Researcher: The target is the large subunit ribosomal protein L7A from Candidatus Fimimonas, possibly just one domain of it, and the binder is a 75-residue minibinder.

Target sequence: MDNNTERTVVGKKQILRFTKANELKRIRIATDADADYVRAIVSVAKAHNVPVETEDTMEQIAHRYGIDVPCGAVGFLK

Starting binder: HHHEEEHMTPEEILRRFLRKTLALIVFVLENIILDFEEFLREGNPEKFKEELKEDFEYFIKHLKKIIEEYQEQLQ

This is the structural model for those sequences.
Amino acid sequence: MDNNTERTVVGKKQILRFTKANELKRIRIATDADADYVRAIVSVAKAHNVPVETEDTMEQIAHRYGIDVPCGAVGFLK
Amino acid sequence: HHHEEEHMTPEEILRRFLRKTLALIVFVLENIILDFEEFLREGNPEKFKEELKEDFEYFIKHLKKIIEEYQEQLQ
């Protein structure tokens, strides 16, 4: 509900780790992420029933969430 | 307000460069640590090599972009 208190993890490797541990409530993947990158995250997210959103570019994700590295995805911690 | 002063000062450009570079280094080191943790858990050396290669390719690609941006901002 309140986005200013949401904690995030950044990037494929952290997202996969936390998804497998069932610690993410949703994932946002950049619209301009590589197909292999997207496929890796979507397959694991689907297996663990974590919703995936594709609304923002990598630049938009970095700006919206204050991320200083260009990453193809961000995950939201429960 | 006729001029270049609406842009970042050289000091701000340097601080931004250092911030982005440090963030990139920390992020890559975190991913390398995750690669090691996964290897210790699964024992798959080929997967570990591929993951580590990916970390370094990411690092090189984005470090070049950060350096290029810094040089452009100083001009």
């Amino acid at each position: 509900m309140d986005n200013n208190t949401e904690r995030t993890v950044v990037g494929k490797k952290q997202i996969l780790r936390f998804t497998k541990a069932n610690e993410l409530k949703r994932i946002r993947i950049a619209t301009d992420a590589d197909a292999d990158y997207v496929r890796a995250i979507v397959s694991v997210a689907k297996a663990h029933n974590v919703p995936v959103e594709t609304e923002d570019t990598m630049e938009q994700i970095a700006h919206r969430y204050g991320i200083d590295v260009p990453c193809g995805a961000v995950g939201f911690l429960k | 307000h006729h001029h270049e002063e609406e842009h970042m000062t050289p000091e701000e450009i340097l601080r931004r460069f250092l911030r982005k570079t440090l963030a990139l280094i920390v992020f890559v080191l975190e991913n390398i640590i995750l690669d090691f943790e996964e290897f210790l858990r699964e024992g798959n050396p080929e997967k570990f090599k591929e993951e580590l290669k990916e970390d370094f390719e990411y690092f090189i690609k984005h470090l070049k972009k950060i350096i290029e941006e810094y040089q452009e901002q100083l001009q």

Where is the site?

Modeller: It spans the target's strand residue Val10, the adjoining Gly11 and Lys12, a helix bearing Lys13, Gln14 and Arg17, and a loop with Asp68, Val69 and Pro70. Both binder helices face it. All structures and binding effects here are computed predictions, not experimental measurements.

Researcher: Each trial mutates the parent sequence, the best binder so far. What comes of phenylalanine in place of Leu24 and tyrosine in place of Phe27, in the first helix?

Modeller: Predicted affinity is lower. Leu24 only grazes target Val69, whereas phenylalanine rests on Val69 and Pro70. Tyr27 keeps Phe27's packing on target Val10 and Val69 and hydrogen-bonds to the Val10 backbone, but loses Cys71. A hydroxyl may suit this nonpolar patch poorly, though either mutation could be responsible.

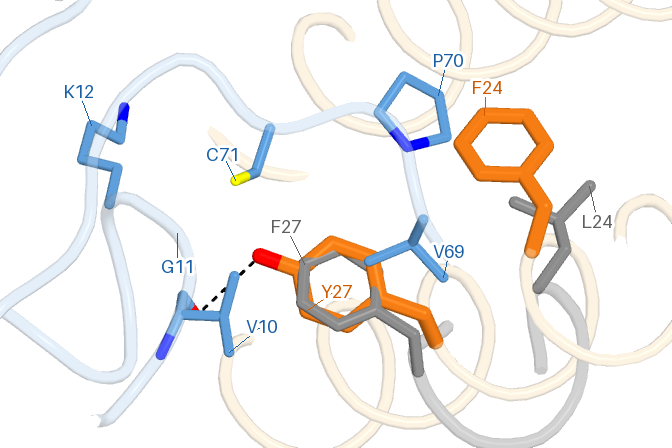
Tyrosine in place of Phe27 and phenylalanine in place of Leu24 near target Val10, Val69 and Pro70, with old side chains gray, new ones orange and target residues blue. Here and below, any dashes link polar atoms that lie close in one sampled model; the text goes by what most predictions agree on, which may be fewer bonds.

Researcher: And serine in place of Leu24, with glycine in place of Asp55 in the second helix?

Modeller: The modelled interface deteriorates, and the binder cannot be placed reliably. Glycine cannot make Asp55's salt bridge to target Lys13 and tends to loosen helices, while serine removes nonpolar bulk. Either might matter.

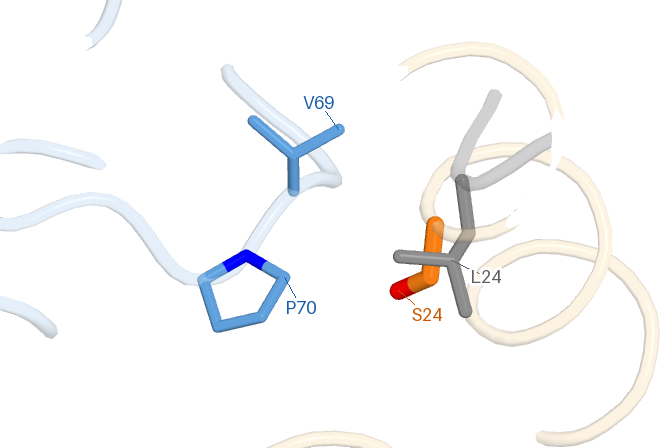
Serine in place of Leu24, near target Val69 and Pro70.

Researcher: What about asparagine in place of Glu38 and leucine in place of Ile66?

Modeller: The modelled interface improves, and both mutations enter the parent sequence. Neither position, one in each helix, touches the target steadily before or after, and binder Glu51 loses its salt bridge to target Lys13. The contacts don't explain the gain.

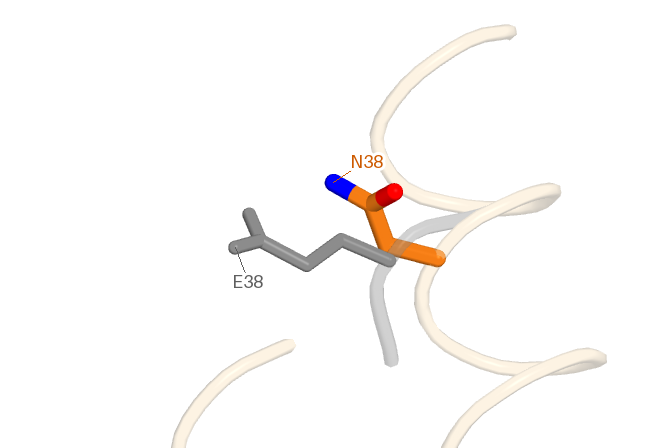
Asparagine in place of Glu38, with no target residue close enough to draw.

Researcher: How does isoleucine in place of Glu37, in the first helix, fare?

Modeller: Predicted affinity is much lower. Glu37 forms a salt bridge with target Arg17, while isoleucine makes no lasting contact, and binder Leu34 also slips off Arg17. The charge pair probably holds the arginine where the leucine can pack against it.

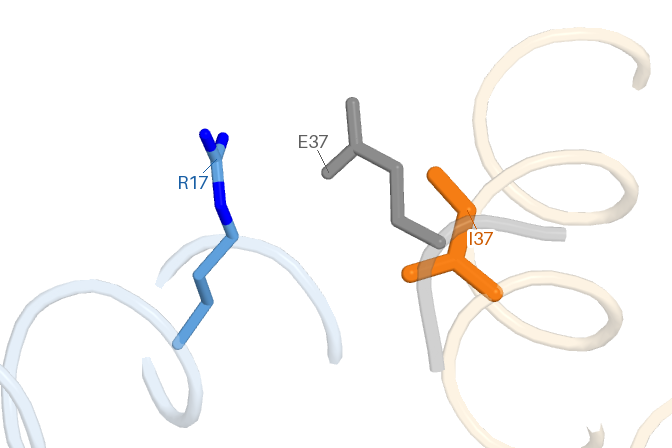
Isoleucine in place of Glu37, near target Arg17.

Researcher: Take arginine in place of Lys20 and tryptophan in place of Asn31, in the same helix.

Modeller: The modelled interface deteriorates sharply, leaving no trustworthy binding arrangement. In the parent sequence, Lys20 just brushes target Asp68 and Asn31 sits against target Lys13. Crowding by the large indole is plausible, but the mutations aren't tested separately.

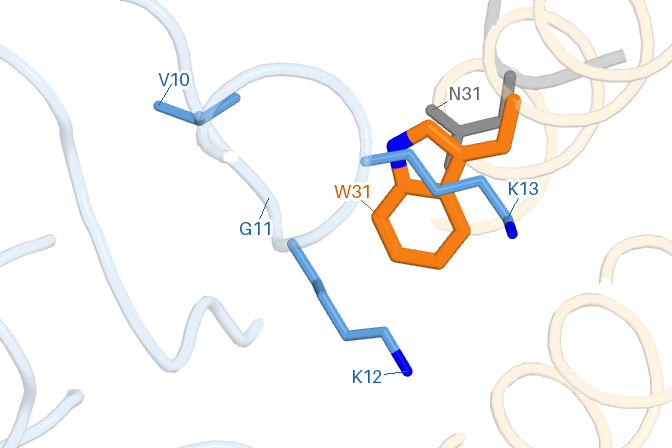
Tryptophan in place of Asn31, near target Val10, Gly11, Lys12 and Lys13.

Researcher: What does isoleucine in place of Leu34 do?

Modeller: Predicted affinity is higher, so Ile34 is carried forward. Both side chains pack from the first helix against target Lys13, Gln14 and Arg17, whose carbon stems offer nonpolar surface. With the partners unchanged, the gain may come from isoleucine's branching fitting those stems better.

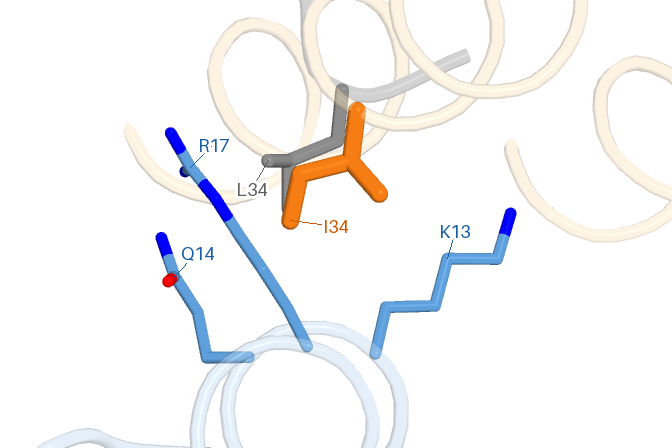
Isoleucine in place of Leu34, beside target Lys13, Gln14 and Arg17.

Researcher: And tyrosine in place of Leu24, with glycine in place of Asp35?

Modeller: The pair gives lower predicted affinity. Tyr24 extends leucine's faint contact into packing on target Val69 and Pro70, but Gly35, further along the first helix, gives up the salt bridge to target Lys13. Other binder contacts with Lys13 rearrange, and binder Glu54 parts from target Lys12. The lost charge pairs may outweigh the added packing, though neither mutation is isolated.

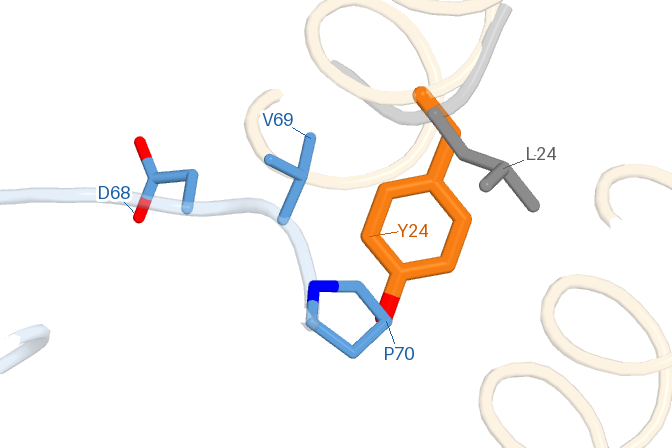
Tyrosine in place of Leu24, near target Asp68, Val69 and Pro70.

Researcher: In the second helix, what follows from tyrosine in place of Glu54?

Modeller: The modelled interface deteriorates. Glutamate's salt bridge to target Lys12 goes, and tyrosine finds no steady partner. Binder Lys20 gains packing on target Asp68 and binder Glu51 regains its bridge to Lys13, apparently without compensating. An acid seems to suit this lysine-rich edge better than a ring.

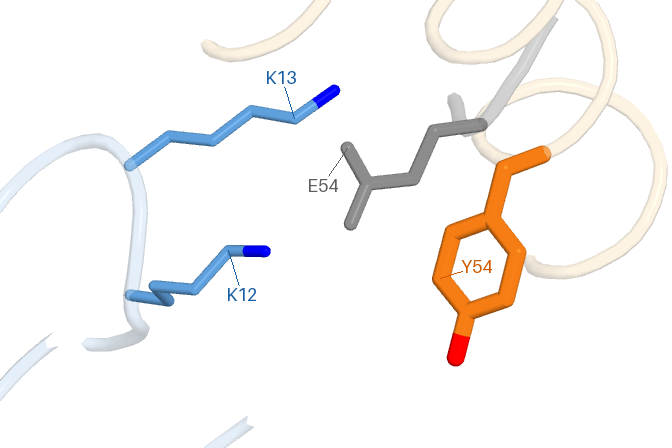
Tyrosine in place of Glu54, near target Lys12 and Lys13.

Researcher: How about aspartate in place of Tyr58, one turn along?

Modeller: Predicted affinity is lower. Tyr58 hydrogen-bonds to the backbone of target Pro70, and aspartate makes no lasting contact. It is probably too short, and its carboxylate cannot donate a hydrogen bond to a backbone carbonyl.

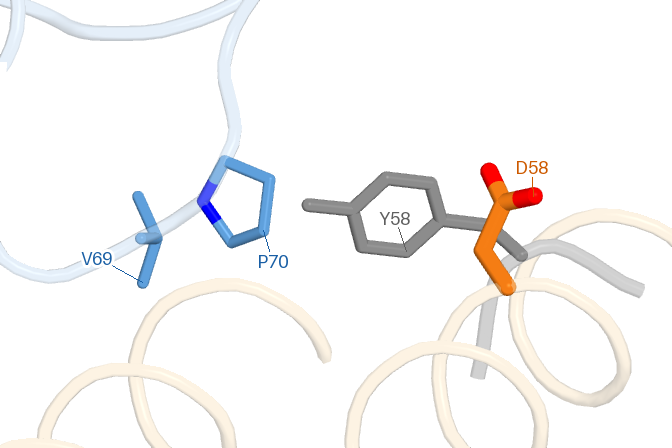
Aspartate in place of Tyr58, near target Val69 and Pro70.

Researcher: What is the effect of proline in place of Leu24?

Modeller: The modelled interface deteriorates badly. Proline packs on target Val69, which leucine only skims, and binder Phe27 picks up target Cys71, but binder Arg19 loses its salt bridge to target Asp68. Proline lacks the backbone NH that a helix needs, so distortion of the first helix is the likely cause.

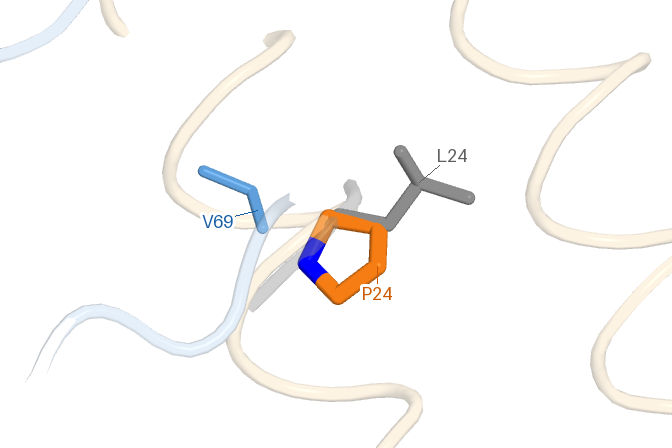
Proline in place of Leu24, near target Val69.

Researcher: And isoleucine in place of Glu30, in that helix?

Modeller: Here predicted affinity is higher, and Ile30 joins the parent sequence. Glu30 hydrogen-bonds to target Gln14 in the starting design but by now hardly reaches it. Isoleucine packs on Gln14, and binder Asn31 gains a hydrogen bond to it. This seems to outweigh binder Phe27 leaving target Gly11 and binder Glu54 losing its bridge to Lys12.

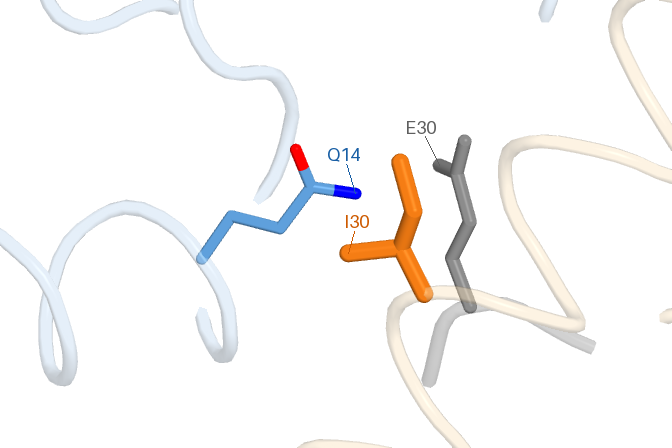
Isoleucine in place of Glu30, beside target Gln14.

Researcher: What of alanine in place of Leu29 and glutamate in place of Arg41?

Modeller: Predicted affinity is about the same, so the parent sequence stands. Neither first-helix position engages the target before or after, which probably explains why even a charge reversal is tolerated.

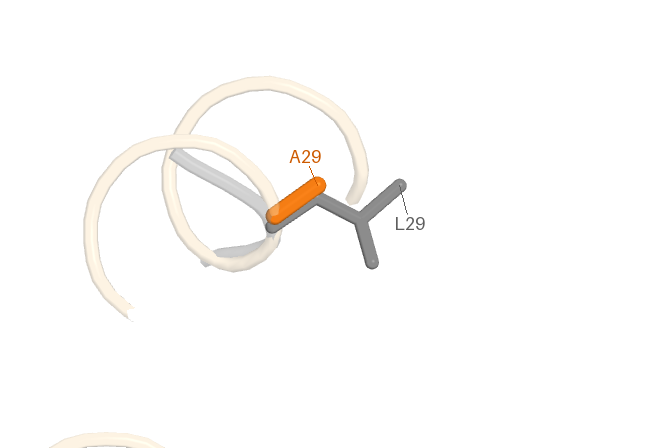
Alanine in place of Leu29, with no target residue near enough to show.

Researcher: Does arginine in place of Leu63 change anything?

Modeller: The modelled interface holds roughly level, and the mutation isn't kept. Neither side chain reaches the target steadily from the second helix. Binder Asn31 loses its hydrogen bond to target Gln14 at no evident cost.

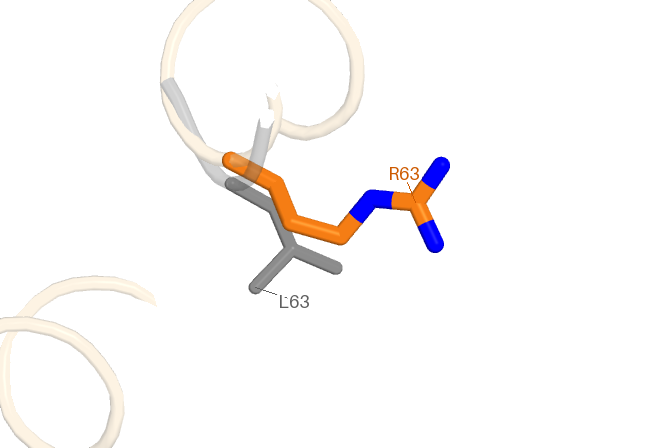
Arginine in place of Leu63, with no target residue in drawing range.

Researcher: What happens with glutamine in place of Ala23, in the first helix?

Modeller: The modelled interface deteriorates. Alanine simply packs on target Asp68. Glutamine keeps that packing and hydrogen-bonds to Asp68 and to the backbone of target Gly66 and Asp68, while binder Phe27 and Tyr58 gain packing too. These additions don't account for the decline. Perhaps fitting a long polar side chain here costs more than its bonds repay.

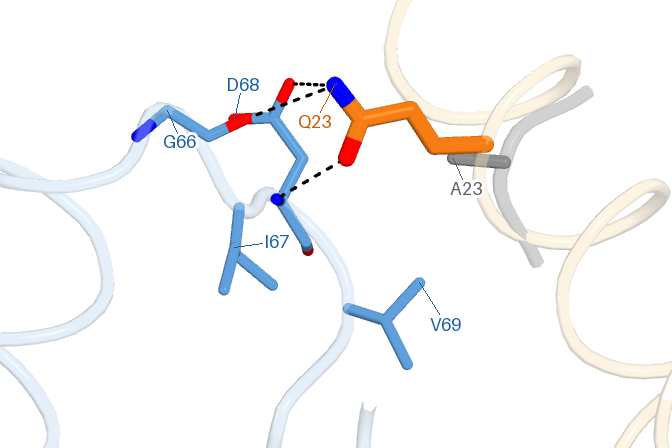
Glutamine in place of Ala23, beside target Gly66, Ile67, Asp68 and Val69.

Researcher: And isoleucine in place of Phe36?

Modeller: There is little change in predicted affinity, and Phe36 stays. Although it lies between Asp35 and Glu37, which both engage the target, this position makes no steady contact with either side chain.

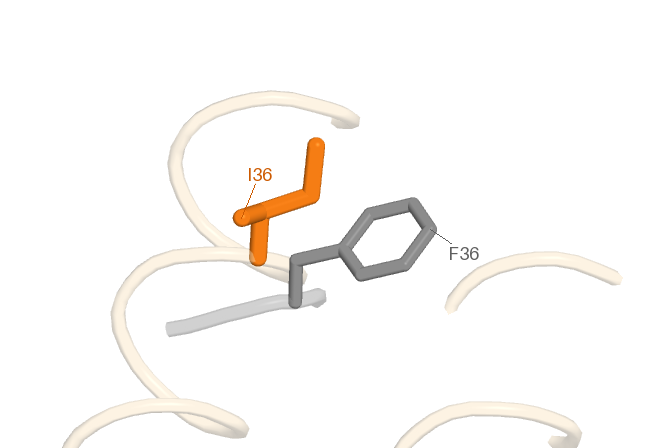
Isoleucine in place of Phe36, with no target residue close enough to appear.

Researcher: How does glutamate in place of Phe27 turn out?

Modeller: Predicted affinity is far lower, and the binder shifts on the target. The ring's packing on target Val10 and Val69 gives way to contact with Gly11. Binder Ala23, Leu24 and Tyr58 find new packing around target Pro70 and Cys71, but the Tyr58 and Asn31 hydrogen bonds break and binder Ile34 leaves target Arg17. The ring appears to anchor the binder on valines that offer a charge nothing.

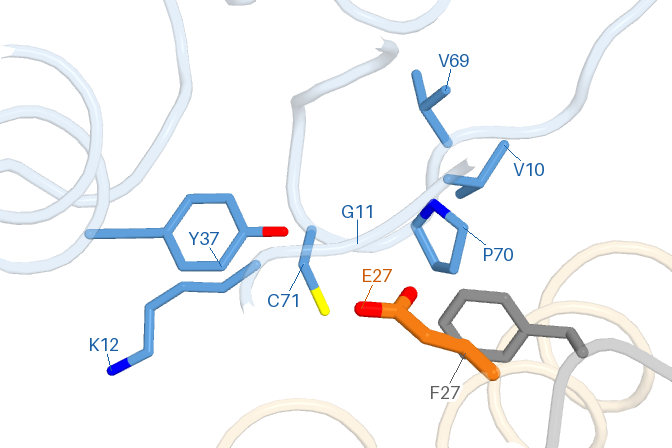
Glutamate in place of Phe27, near target Val10, Gly11, Val69 and Pro70.

Researcher: What about phenylalanine in place of Arg19, early in the first helix?

Modeller: The modelled interface is comparable, so Arg19 remains. Phenylalanine keeps the packing on target Asp68 without the salt bridge. Binder Ala23 loses Asp68 and Asn31 loses its bond to target Gln14, while Glu54 pairs with target Lys12 again. The bridge to Asp68 seems dispensable.

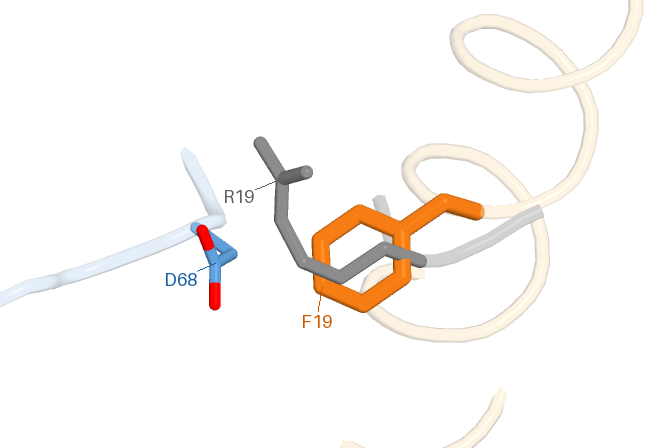
Phenylalanine in place of Arg19, beside target Asp68.

Researcher: And leucine in place of Met8, with lysine in place of Arg16?

Modeller: Predicted affinity hardly moves, and neither is adopted. These conservative mutations, in a loop and the first helix respectively, involve no lasting target contact before or after.

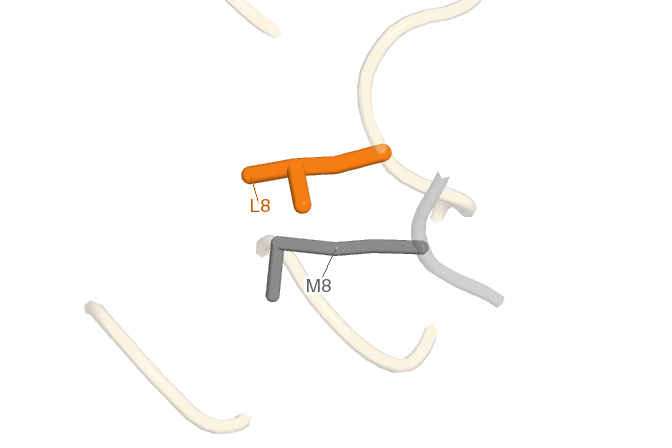
Leucine in place of Met8, with no target residue near enough to draw.

Researcher: What results from alanine in place of Leu29, with aspartate in place of Glu57?

Modeller: The modelled interface is essentially unchanged, as is the parent sequence. Both helical positions stay clear of steady target contact, and binder Phe27 gains packing on target Gln14 without apparent benefit.

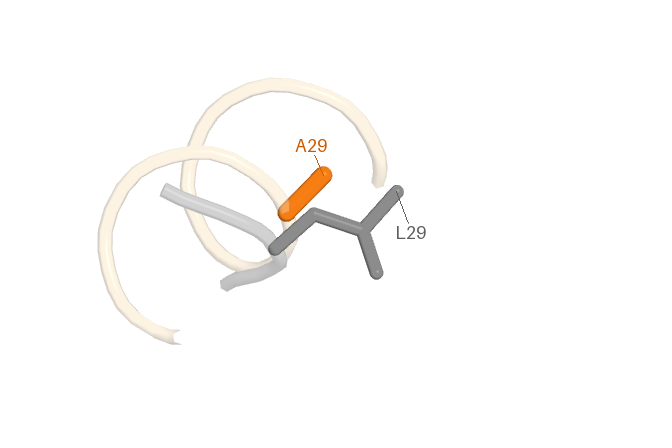
Alanine in place of Leu29, with no target residue in range.

Researcher: Which design is best overall?

Modeller: The one carrying Ile30, Ile34, Asn38 and Leu66. Its predicted affinity is far higher than the starting binder's, and its interface is modelled with confidence.

Final binder: HHHEEEHMTPEEILRRFLRKTLALIVFVLINIIIDFENFLREGNPEKFKEELKEDFEYFIKHLKKLIEEYQEQLQ

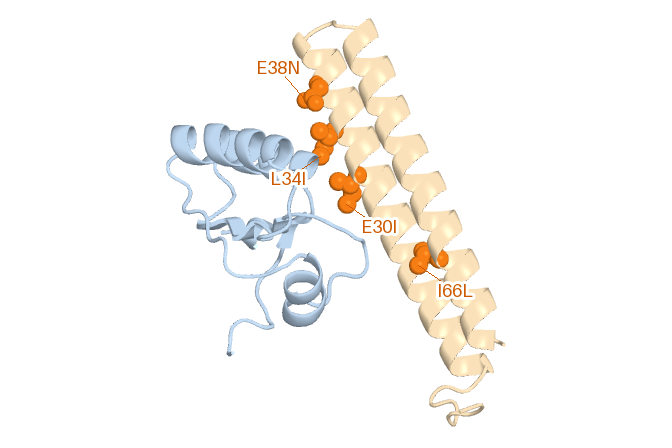
The whole final complex, with the target pale blue, the binder pale orange and side chains that differ from the start as orange spheres.

Researcher: So what does this target want from a binder?

Modeller: The predictions favor a nonpolar centre flanked by acids. Binder Phe27 covers target Val10 and Val69, Ile30 packs on Gln14, and Ile34 lies across Lys13, Gln14 and Arg17, with compact Asn31 alongside. Binder Glu37 pairs with target Arg17, Asp35 and Asp55 pair with Lys13, and glutamate is preferred to tyrosine at binder position 54. At the target loop, the predictions favor small Ala23 against Asp68 and Tyr58 reaching the Pro70 backbone, where binder His62 also packs. Position 19 is more forgiving.

They disfavor a charge at binder position 27, proline at 24, losing the acid at 37 and a short acid at 58. Extra contacts alone, as with glutamine at 23, need not raise predicted affinity.